Shaping a minibinder against the tail fiber assembly protein gpK

Our target is the virus tail fiber assembly protein lambda gpK, from Pseudomonas, or possibly one domain of it: MYYFDPRTSGFYLHKVDGAVALSNEAYWFLIGGQSEGRVIVIGNDGQPVLKVPEKTHEELLVEANARANTLLAVATTRIAPLQDAEDLGDASLLEIALLKQWKQYRVDVNRVSDQTGYPMNVDWPAPPA

We start from this minibinder of 87 residues: GKENRKIIPNPKIAPAMARVYKKVLPRVKGKSSIDALYDIMDRMGLAFANDIDIEKARKTFEKLYKKYKNIPEMKELLDFFKKVLYQ

Modelled complex:
């Protein structure tokens, strides 16, 4: 029998005022989850449960910026030869259509940082088929 | 000692124990095997908590090994602690 004190986030062998009793199974699952980077919070029934820590605003911003930069690079790579073909007057009808679609996609990706929900709730444009 | 002493799990051993526990638990069936699982986990968990006395931990393990070596579901768990304590 173990006890968890939510005030200290500590485990004890003896009852401490305000501590929640834990089965042996609950204790070992909490230890395992904590070691994997999860945090212990008190659930709706007053029992300790594992939660994945929420990402900070700064972490979300770094991730969204990195994704946007990756998508811009992909679009630029797809646009370059299509643009060359058009500039040389040698683009096929398919190449002209793809060029327009990839250019629109690149514009949309470049504008995701202007979205009200950025970086927490981003509507990412879909690339051309 | 102290009745209100906080359990401080070892930062390397406790995660390894939790992993082997999760691996072994689904294969353990019946009350006697479940009781053996938690007898081993709890006593070795306390042996590796706070200030570790390696010789006391070895003595505790030897008692558990003698008691449970004939339960096939406990073999992997006992082998884990044997490696931790003697290698």
């Amino acid at each position: 029998m173990y006890y968890f004190d939510p005030r200290t986030s500590g485990f004890y062998l003896h009852k401490v005022d305000g501590a929640v009793a834990l089965s042996n199974e609950a204790y070992w699952f909490l230890i395992g989850g904590q070691s994997e980077g999860r945090v212990i919070v008190i659930g709706n029934d007053g029992q300790p449960v594992l939660k994945v820590p929420e990402k900070t605003h700064e972490e979300l911003l770094v991730e969204a910026n990195a994704r946007a930069n990756t998508l811009l690079a992909v679009a630029t790579t797809r646009i370059a030869p299509l643009q060359d073909a058009e500039d040389l007057g040698d683009a096929s009808l398919l190449e002209i259509a793809l060029l327009k679609q990839w250019k629109q996609y690149r514009v949309d990706v470049n504008r995701v940082s202007d979205q009200t929900g950025y970086p927490m709730n981003v509507d990412w444009p879909a690339p051309p088929a | 000692g102290k009745e209100n002493r906080k359990i401080i799990p070892n930062p390397k051993i406790a995660p390894a124990m939790a992993r082997v526990y999760k691996k072994v638990l689904p294969r353990v069936k019946g009350k006697s095997s479940i009781d053996a699982l938690y007898d081993i986990m709890d006593r070795m968990g306390l042996a590796f908590a706070n200030d570790i006395d390696i010789e006391k931990a070895r003595k505790t393990f030897e008692k558990l090994y003698k008691k449970y070596k004939n339960i096939p579901e406990m073999k992997e768990l006992l082998d884990f602690f044997k490696k931790v304590l003697y290698q």

The site has two parts. On one side, the target offers strand residues Tyr2, Gly10, Phe11 and Tyr12, followed by Leu13 and His14 in a loop. On the other is a helical surface that includes Asn24, Glu25, Trp28, Phe29 and Ser35. The binder lays a loop along the strands and brings in two helices beside it. Nothing here has been measured: all structures and effects on binding are computed. Each round modifies the best design so far, which we call the baseline.

We begin in the binder's loop with Ile7Ser. According to the prediction, this variant binds far worse than the baseline. Ile7 nestles among the target's Tyr2, Phe11, Tyr12 and Leu13, and its backbone hydrogen-bonds to that of Phe11. With serine, no reliable bound arrangement emerges. A small polar side chain probably cannot replace the hydrophobic bulk that holds the loop here.

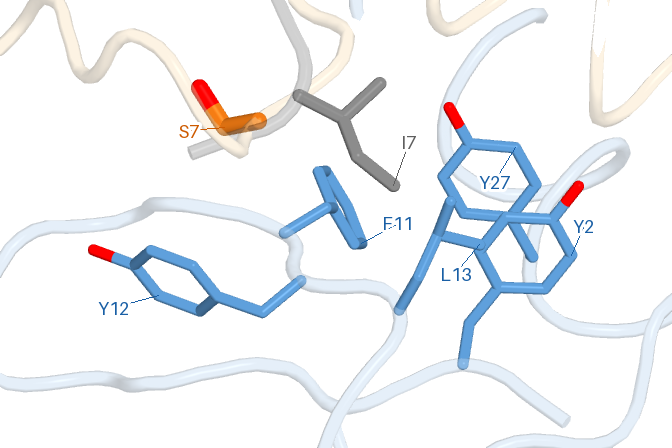
Ile7Ser near the target's Tyr2, Phe11, Tyr12, Leu13 and Tyr27, with the old side chain in gray, the new one in orange and target residues in blue. Here and below, any dashes link polar atoms that lie close in one sampled model; the text follows the consensus of the predictions, so the two can differ.

Next is Leu25Tyr, in the binder's first helix, which is expected to leave it less able to bind. Leucine only grazes the target's Glu25, whereas tyrosine rests against it, as does the binder's Tyr21 now. But the binder's Asp42 loses its packing with target Tyr2 and its hydrogen bond to Asn24. The larger ring may shift the binder, buying one contact at the expense of others.

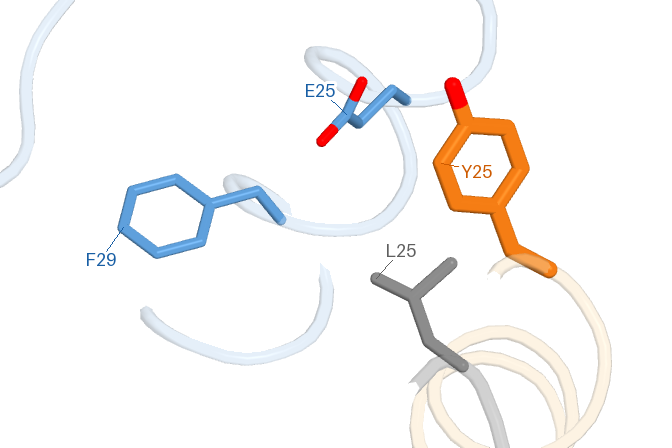
Leu25Tyr beside the target's Glu25 and Phe29.

If we introduce Leu46Thr, in the second helix, the predicted verdict is impaired binding. Leu46 leans on the target's Leu13, while threonine makes no lasting contact. It is shorter and partly polar, and probably falls short of this greasy neighbor.

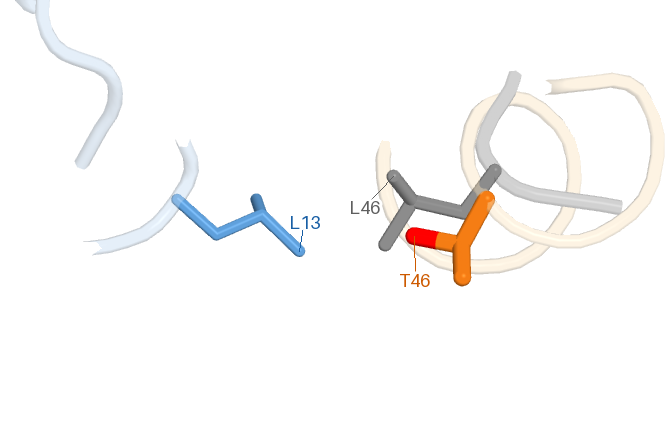
Leu46Thr with the target's Leu13.

With Leu46Ile, the modelled association is about as strong as in the baseline. Isoleucine keeps the contact with target Leu13, suggesting that enough hydrophobic bulk matters more here than where the side chain branches. With nothing gained, we keep leucine.

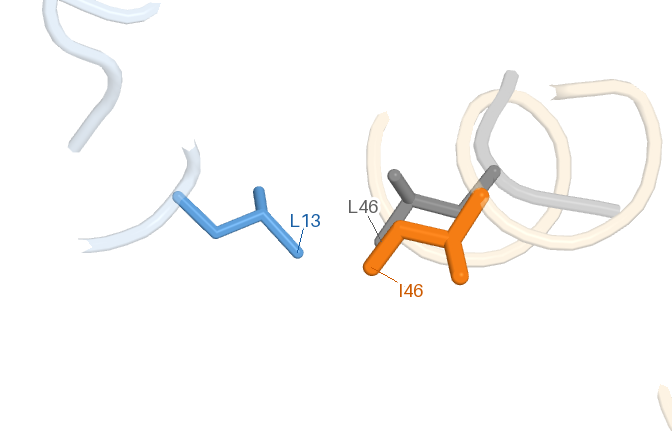
Leu46Ile with the target's Leu13.

Now Lys6Met together with Asp42Asn: a better binder, by prediction. In the loop, methionine lies against the target's Gly10 and Tyr12 as lysine did, but without the charge. In the second helix, asparagine retains aspartate's hydrogen bonds to target Tyr2 and Asn24 and adds one to Trp28. A neutral amide can both donate and accept hydrogen bonds, and is cheaper to bury than a carboxylate. Either mutation could account for the gain, and both enter the baseline.

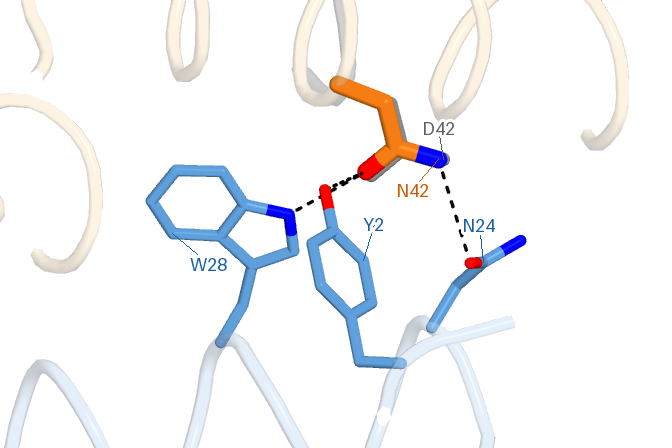
Asp42Asn among the target's Tyr2, Asn24 and Trp28.

At position 6 again, Met6Trp is predicted to bind worse than this new baseline. Tryptophan keeps the target's Gly10 and Tyr12 and reaches Thr8, while the binder's Pro9 picks up target Ile31. These contacts do not explain the decline, but they show that touching more of the target is no guarantee of improvement.

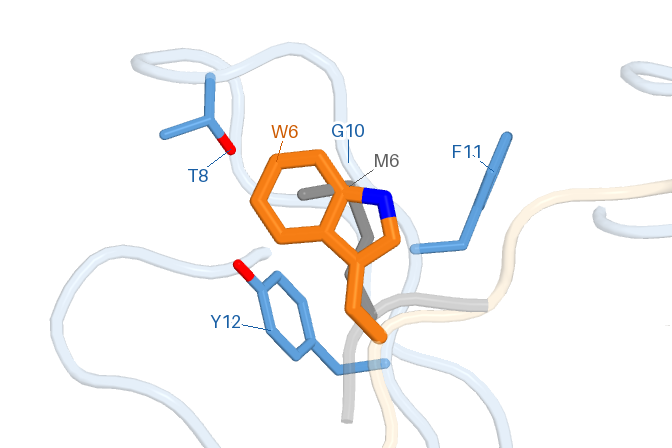
Met6Trp beside the target's Thr8, Gly10, Phe11 and Tyr12.

The pair Tyr21Leu and Met41Ile is expected to leave the binder far less able to hold its target. In the baseline, Tyr21 on the first helix meets the target's Trp28 and Phe29, and Met41 on the second also meets Trp28. The variant has no dependable docking position. Trading a broad ring and a flexible chain for compact, branched groups may undo the fit around Trp28, though we cannot apportion the damage.

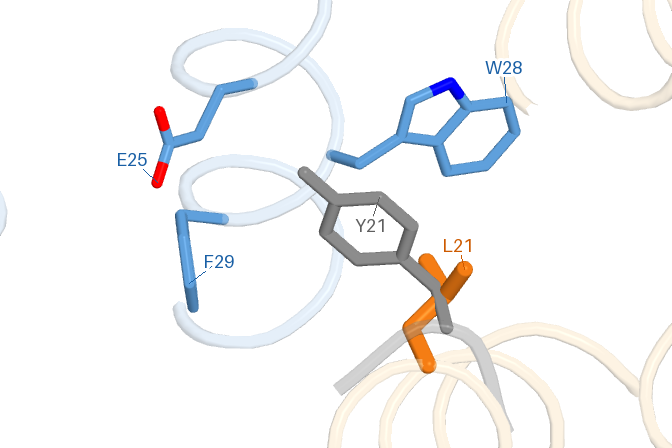
Tyr21Leu near the target's Glu25, Trp28 and Phe29, with the variant laid onto the earlier design's pose.

If we combine Lys22Glu and Leu25Ile in the first helix, the computed verdict is weaker binding. In the current baseline, both original residues touch the target's Phe29. Glutamate instead brings a negative charge close to target Glu36, and isoleucine has no persistent contact. Repulsion and lost packing are both plausible causes.

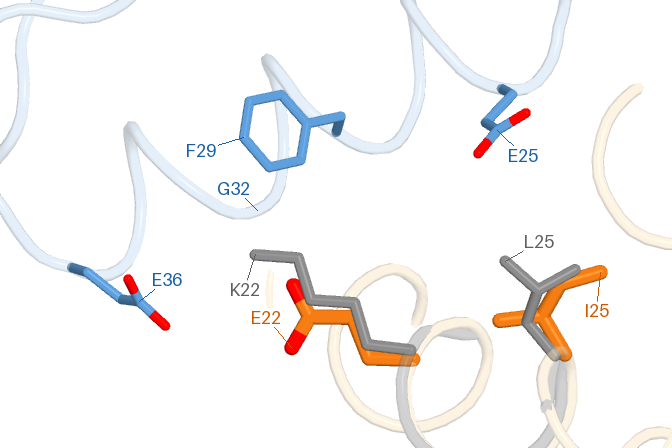
Lys22Glu and Leu25Ile near the target's Glu25, Phe29, Gly32 and Glu36.

In the Tyr38Lys variant, predicted binding is far weaker than in the baseline. From the second helix, Tyr38 spans the target's Asn24, Glu25 and Trp28. Lysine keeps only Asn24, and the binder's Asn42 loses its hydrogen bond to Trp28. The binder's Tyr21 and Leu25 gain contact with Glu25, but that does not compensate. A positive charge might look attractive near a glutamate, yet the flat ring appears to matter more.

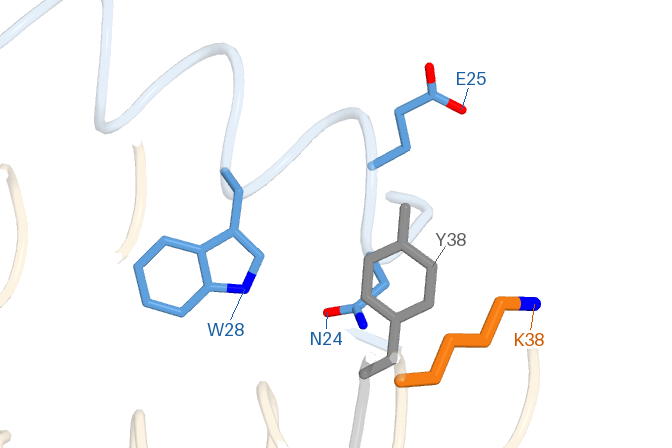
Tyr38Lys with the target's Asn24, Glu25 and Trp28.

Pro15Asp with Leu46Ile: a worse binder in the calculation. Aspartate, in the first helix, still touches the target's Ser35 as proline did, and isoleucine still touches Leu13, so the contacts offer no explanation. Since Leu46Ile alone made little difference on an earlier baseline, suspicion falls on the added charge or lost rigidity at position 15.

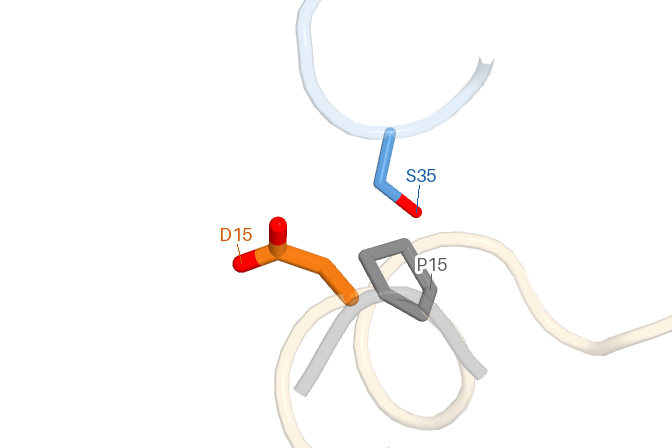
Pro15Asp beside the target's Ser35.

One position earlier comes Ala14Met, which according to the prediction binds better than the baseline. Alanine scarcely reaches the target's Ile31, while methionine extends to Trp28. Its long, flexible, nonpolar chain probably fills unused space beside that ring. We carry Met14 forward.

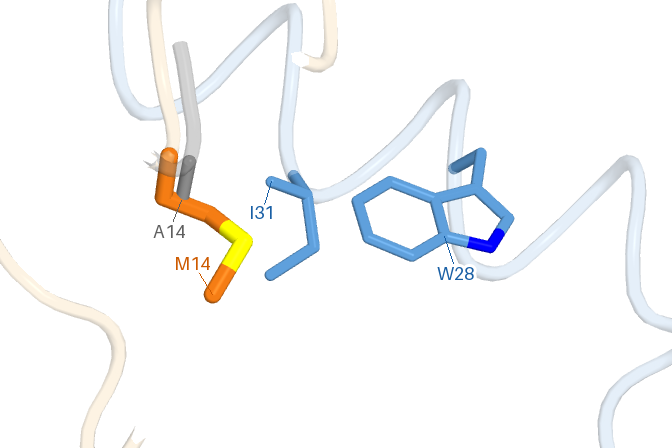
Ala14Met near the target's Trp28 and Ile31.

Back in the loop, Ile7Trp is expected to leave the binder much less able to bind. The backbone hydrogen bond to target Phe11 survives, as do contacts with Tyr2, Phe11 and Leu13, but tryptophan exchanges Tyr12 for Tyr27. Farther away, the binder's Tyr21, Lys22 and Leu25 all let go of target Phe29. An oversized ring here may tilt the first helix away from its partner.

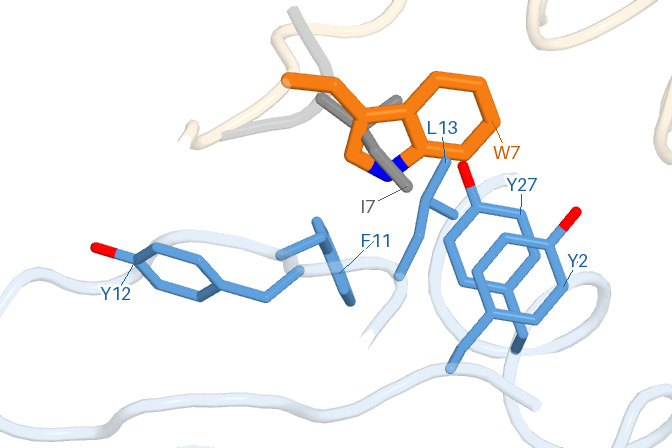
Ile7Trp among the target's Tyr2, Phe11, Tyr12, Leu13 and Tyr27.

If Ala18Phe goes into the first helix, the predicted verdict is improvement. Alanine only brushes the target's Trp28 and Gly32. Phenylalanine lies across Phe29, Gly32 and Glu36, and since glycine has no side chain, it plausibly leaves a hollow that a flat ring can cover. The binder's Asn4 also gains contact with target Tyr12 and His14, including a hydrogen bond to the His14 backbone. Phe18 joins the baseline.

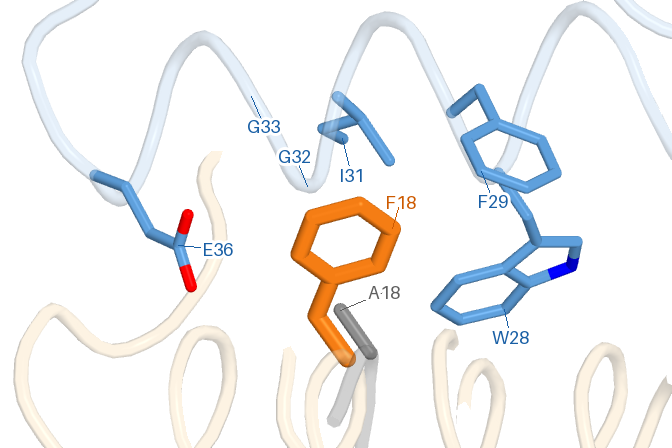
Ala18Phe with the target's Trp28, Phe29, Ile31, Gly32, Gly33 and Glu36.

With Ile7Tyr, the modelled grip is far weaker than the baseline's. Tyrosine preserves the backbone hydrogen bond and the packing with target Phe11. It also touches Tyr27, as isoleucine now does, and hydrogen-bonds to it. However, it gives up Tyr2, Tyr12 and Leu13, and the binder's Asn4 loses its Tyr12 contact and its hydrogen bond to His14. Taken with serine and tryptophan, this suggests a pocket that needs filling but accommodates large rings poorly.

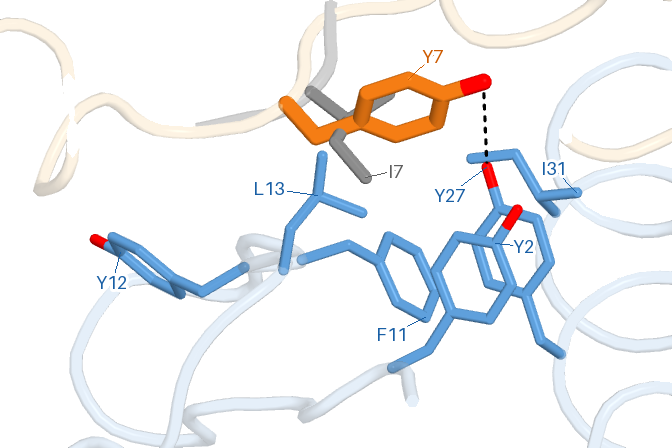
Ile7Tyr among the target's Tyr2, Phe11, Tyr12, Leu13, Tyr27 and Ile31.

Lys22Pro with Leu46Ser: a far worse binder, by prediction. Lys22 lies against the target's Phe29 and, in this baseline, forms a salt bridge with Glu36, while Leu46 meets Leu13. Neither replacement keeps a stable contact. The binder's Phe18 gains target Trp28 and Ile31, but its Met14 loses Ile31 and Ser35, and its Pro15 loses Ser35. Proline may distort the helix, and serine probably shares threonine's shortcoming, but their effects are not separated.

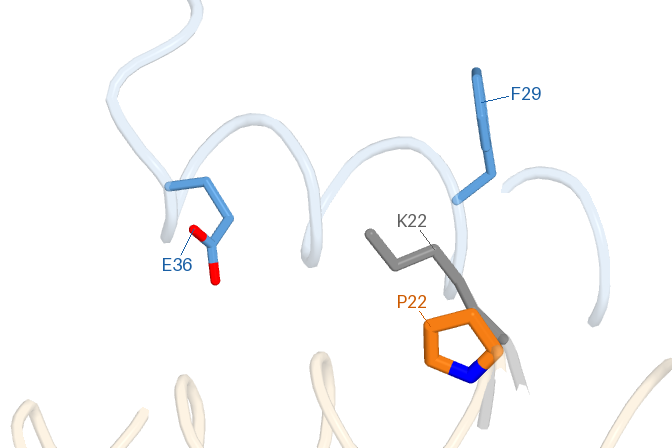
Lys22Pro near the target's Phe29 and Glu36.

Then we have Pro9Lys with Tyr21His, predicted to bind far worse than the baseline. The loop's Pro9 normally touches the target's Ile31, and Tyr21 sits against Trp28 and Phe29. The variant yields no trustworthy bound structure. Lysine may loosen the loop, and histidine offers a smaller, more polar ring. Both variants that replace Tyr21 fare badly, but each carries another mutation, so its importance remains an inference.

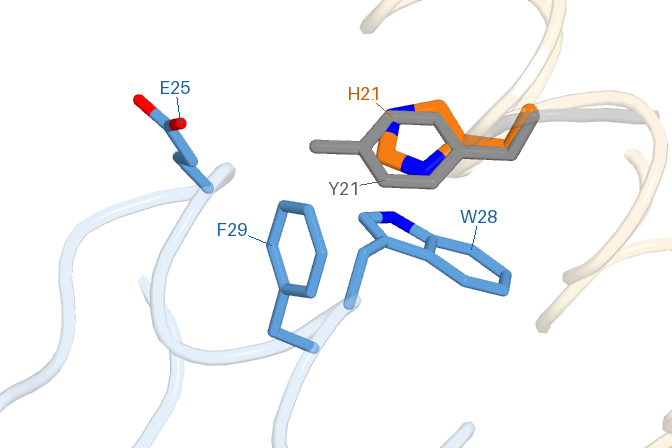
Tyr21His near the target's Glu25, Trp28 and Phe29, with the variant laid onto the earlier design's pose.

The best design overall therefore carries Lys6Met, Ala14Met, Ala18Phe and Asp42Asn. It is predicted to bind far better than the starting design, with a confidently modelled interface.

Its sequence is: GKENRMIIPNPKIMPAMFRVYKKVLPRVKGKSSIDALYDIMNRMGLAFANDIDIEKARKTFEKLYKKYKNIPEMKELLDFFKKVLYQ

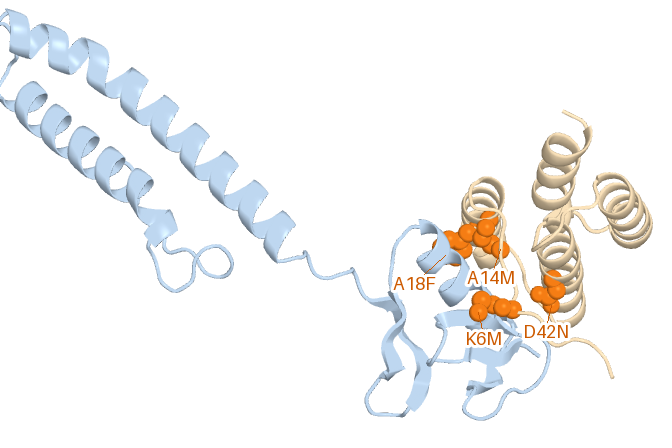
The whole final complex, with the target in pale blue, the binder in pale orange and the side chains that differ from the start as orange spheres.

So what does this target want? Along its strands, the predictions favor a medium-sized, branched hydrophobe at binder position 7, where isoleucine packs among aromatic residues and pairs its backbone with Phe11. They favor methionine over tryptophan at 6, and leucine or isoleucine at 46 to meet the target's Leu13.

On the helical side, they favor surrounding the target's Trp28 and Phe29 with broad or flexible side chains: methionine at 14, phenylalanine at 18 and tyrosine at 38. Evidence from paired mutations also supports keeping Pro9, Pro15, Tyr21 and Met41, along with Asn42 for its hydrogen bonds and Lys22 opposite the target's Glu36.

The predictions argue against serine or large rings at 7, tyrosine at 25, lysine at 38, short polar residues at 46 and, less certainly, acids at 15 or 22 and proline at 22. Above all, they favor filling unused space while preserving the contacts on both sides of the site.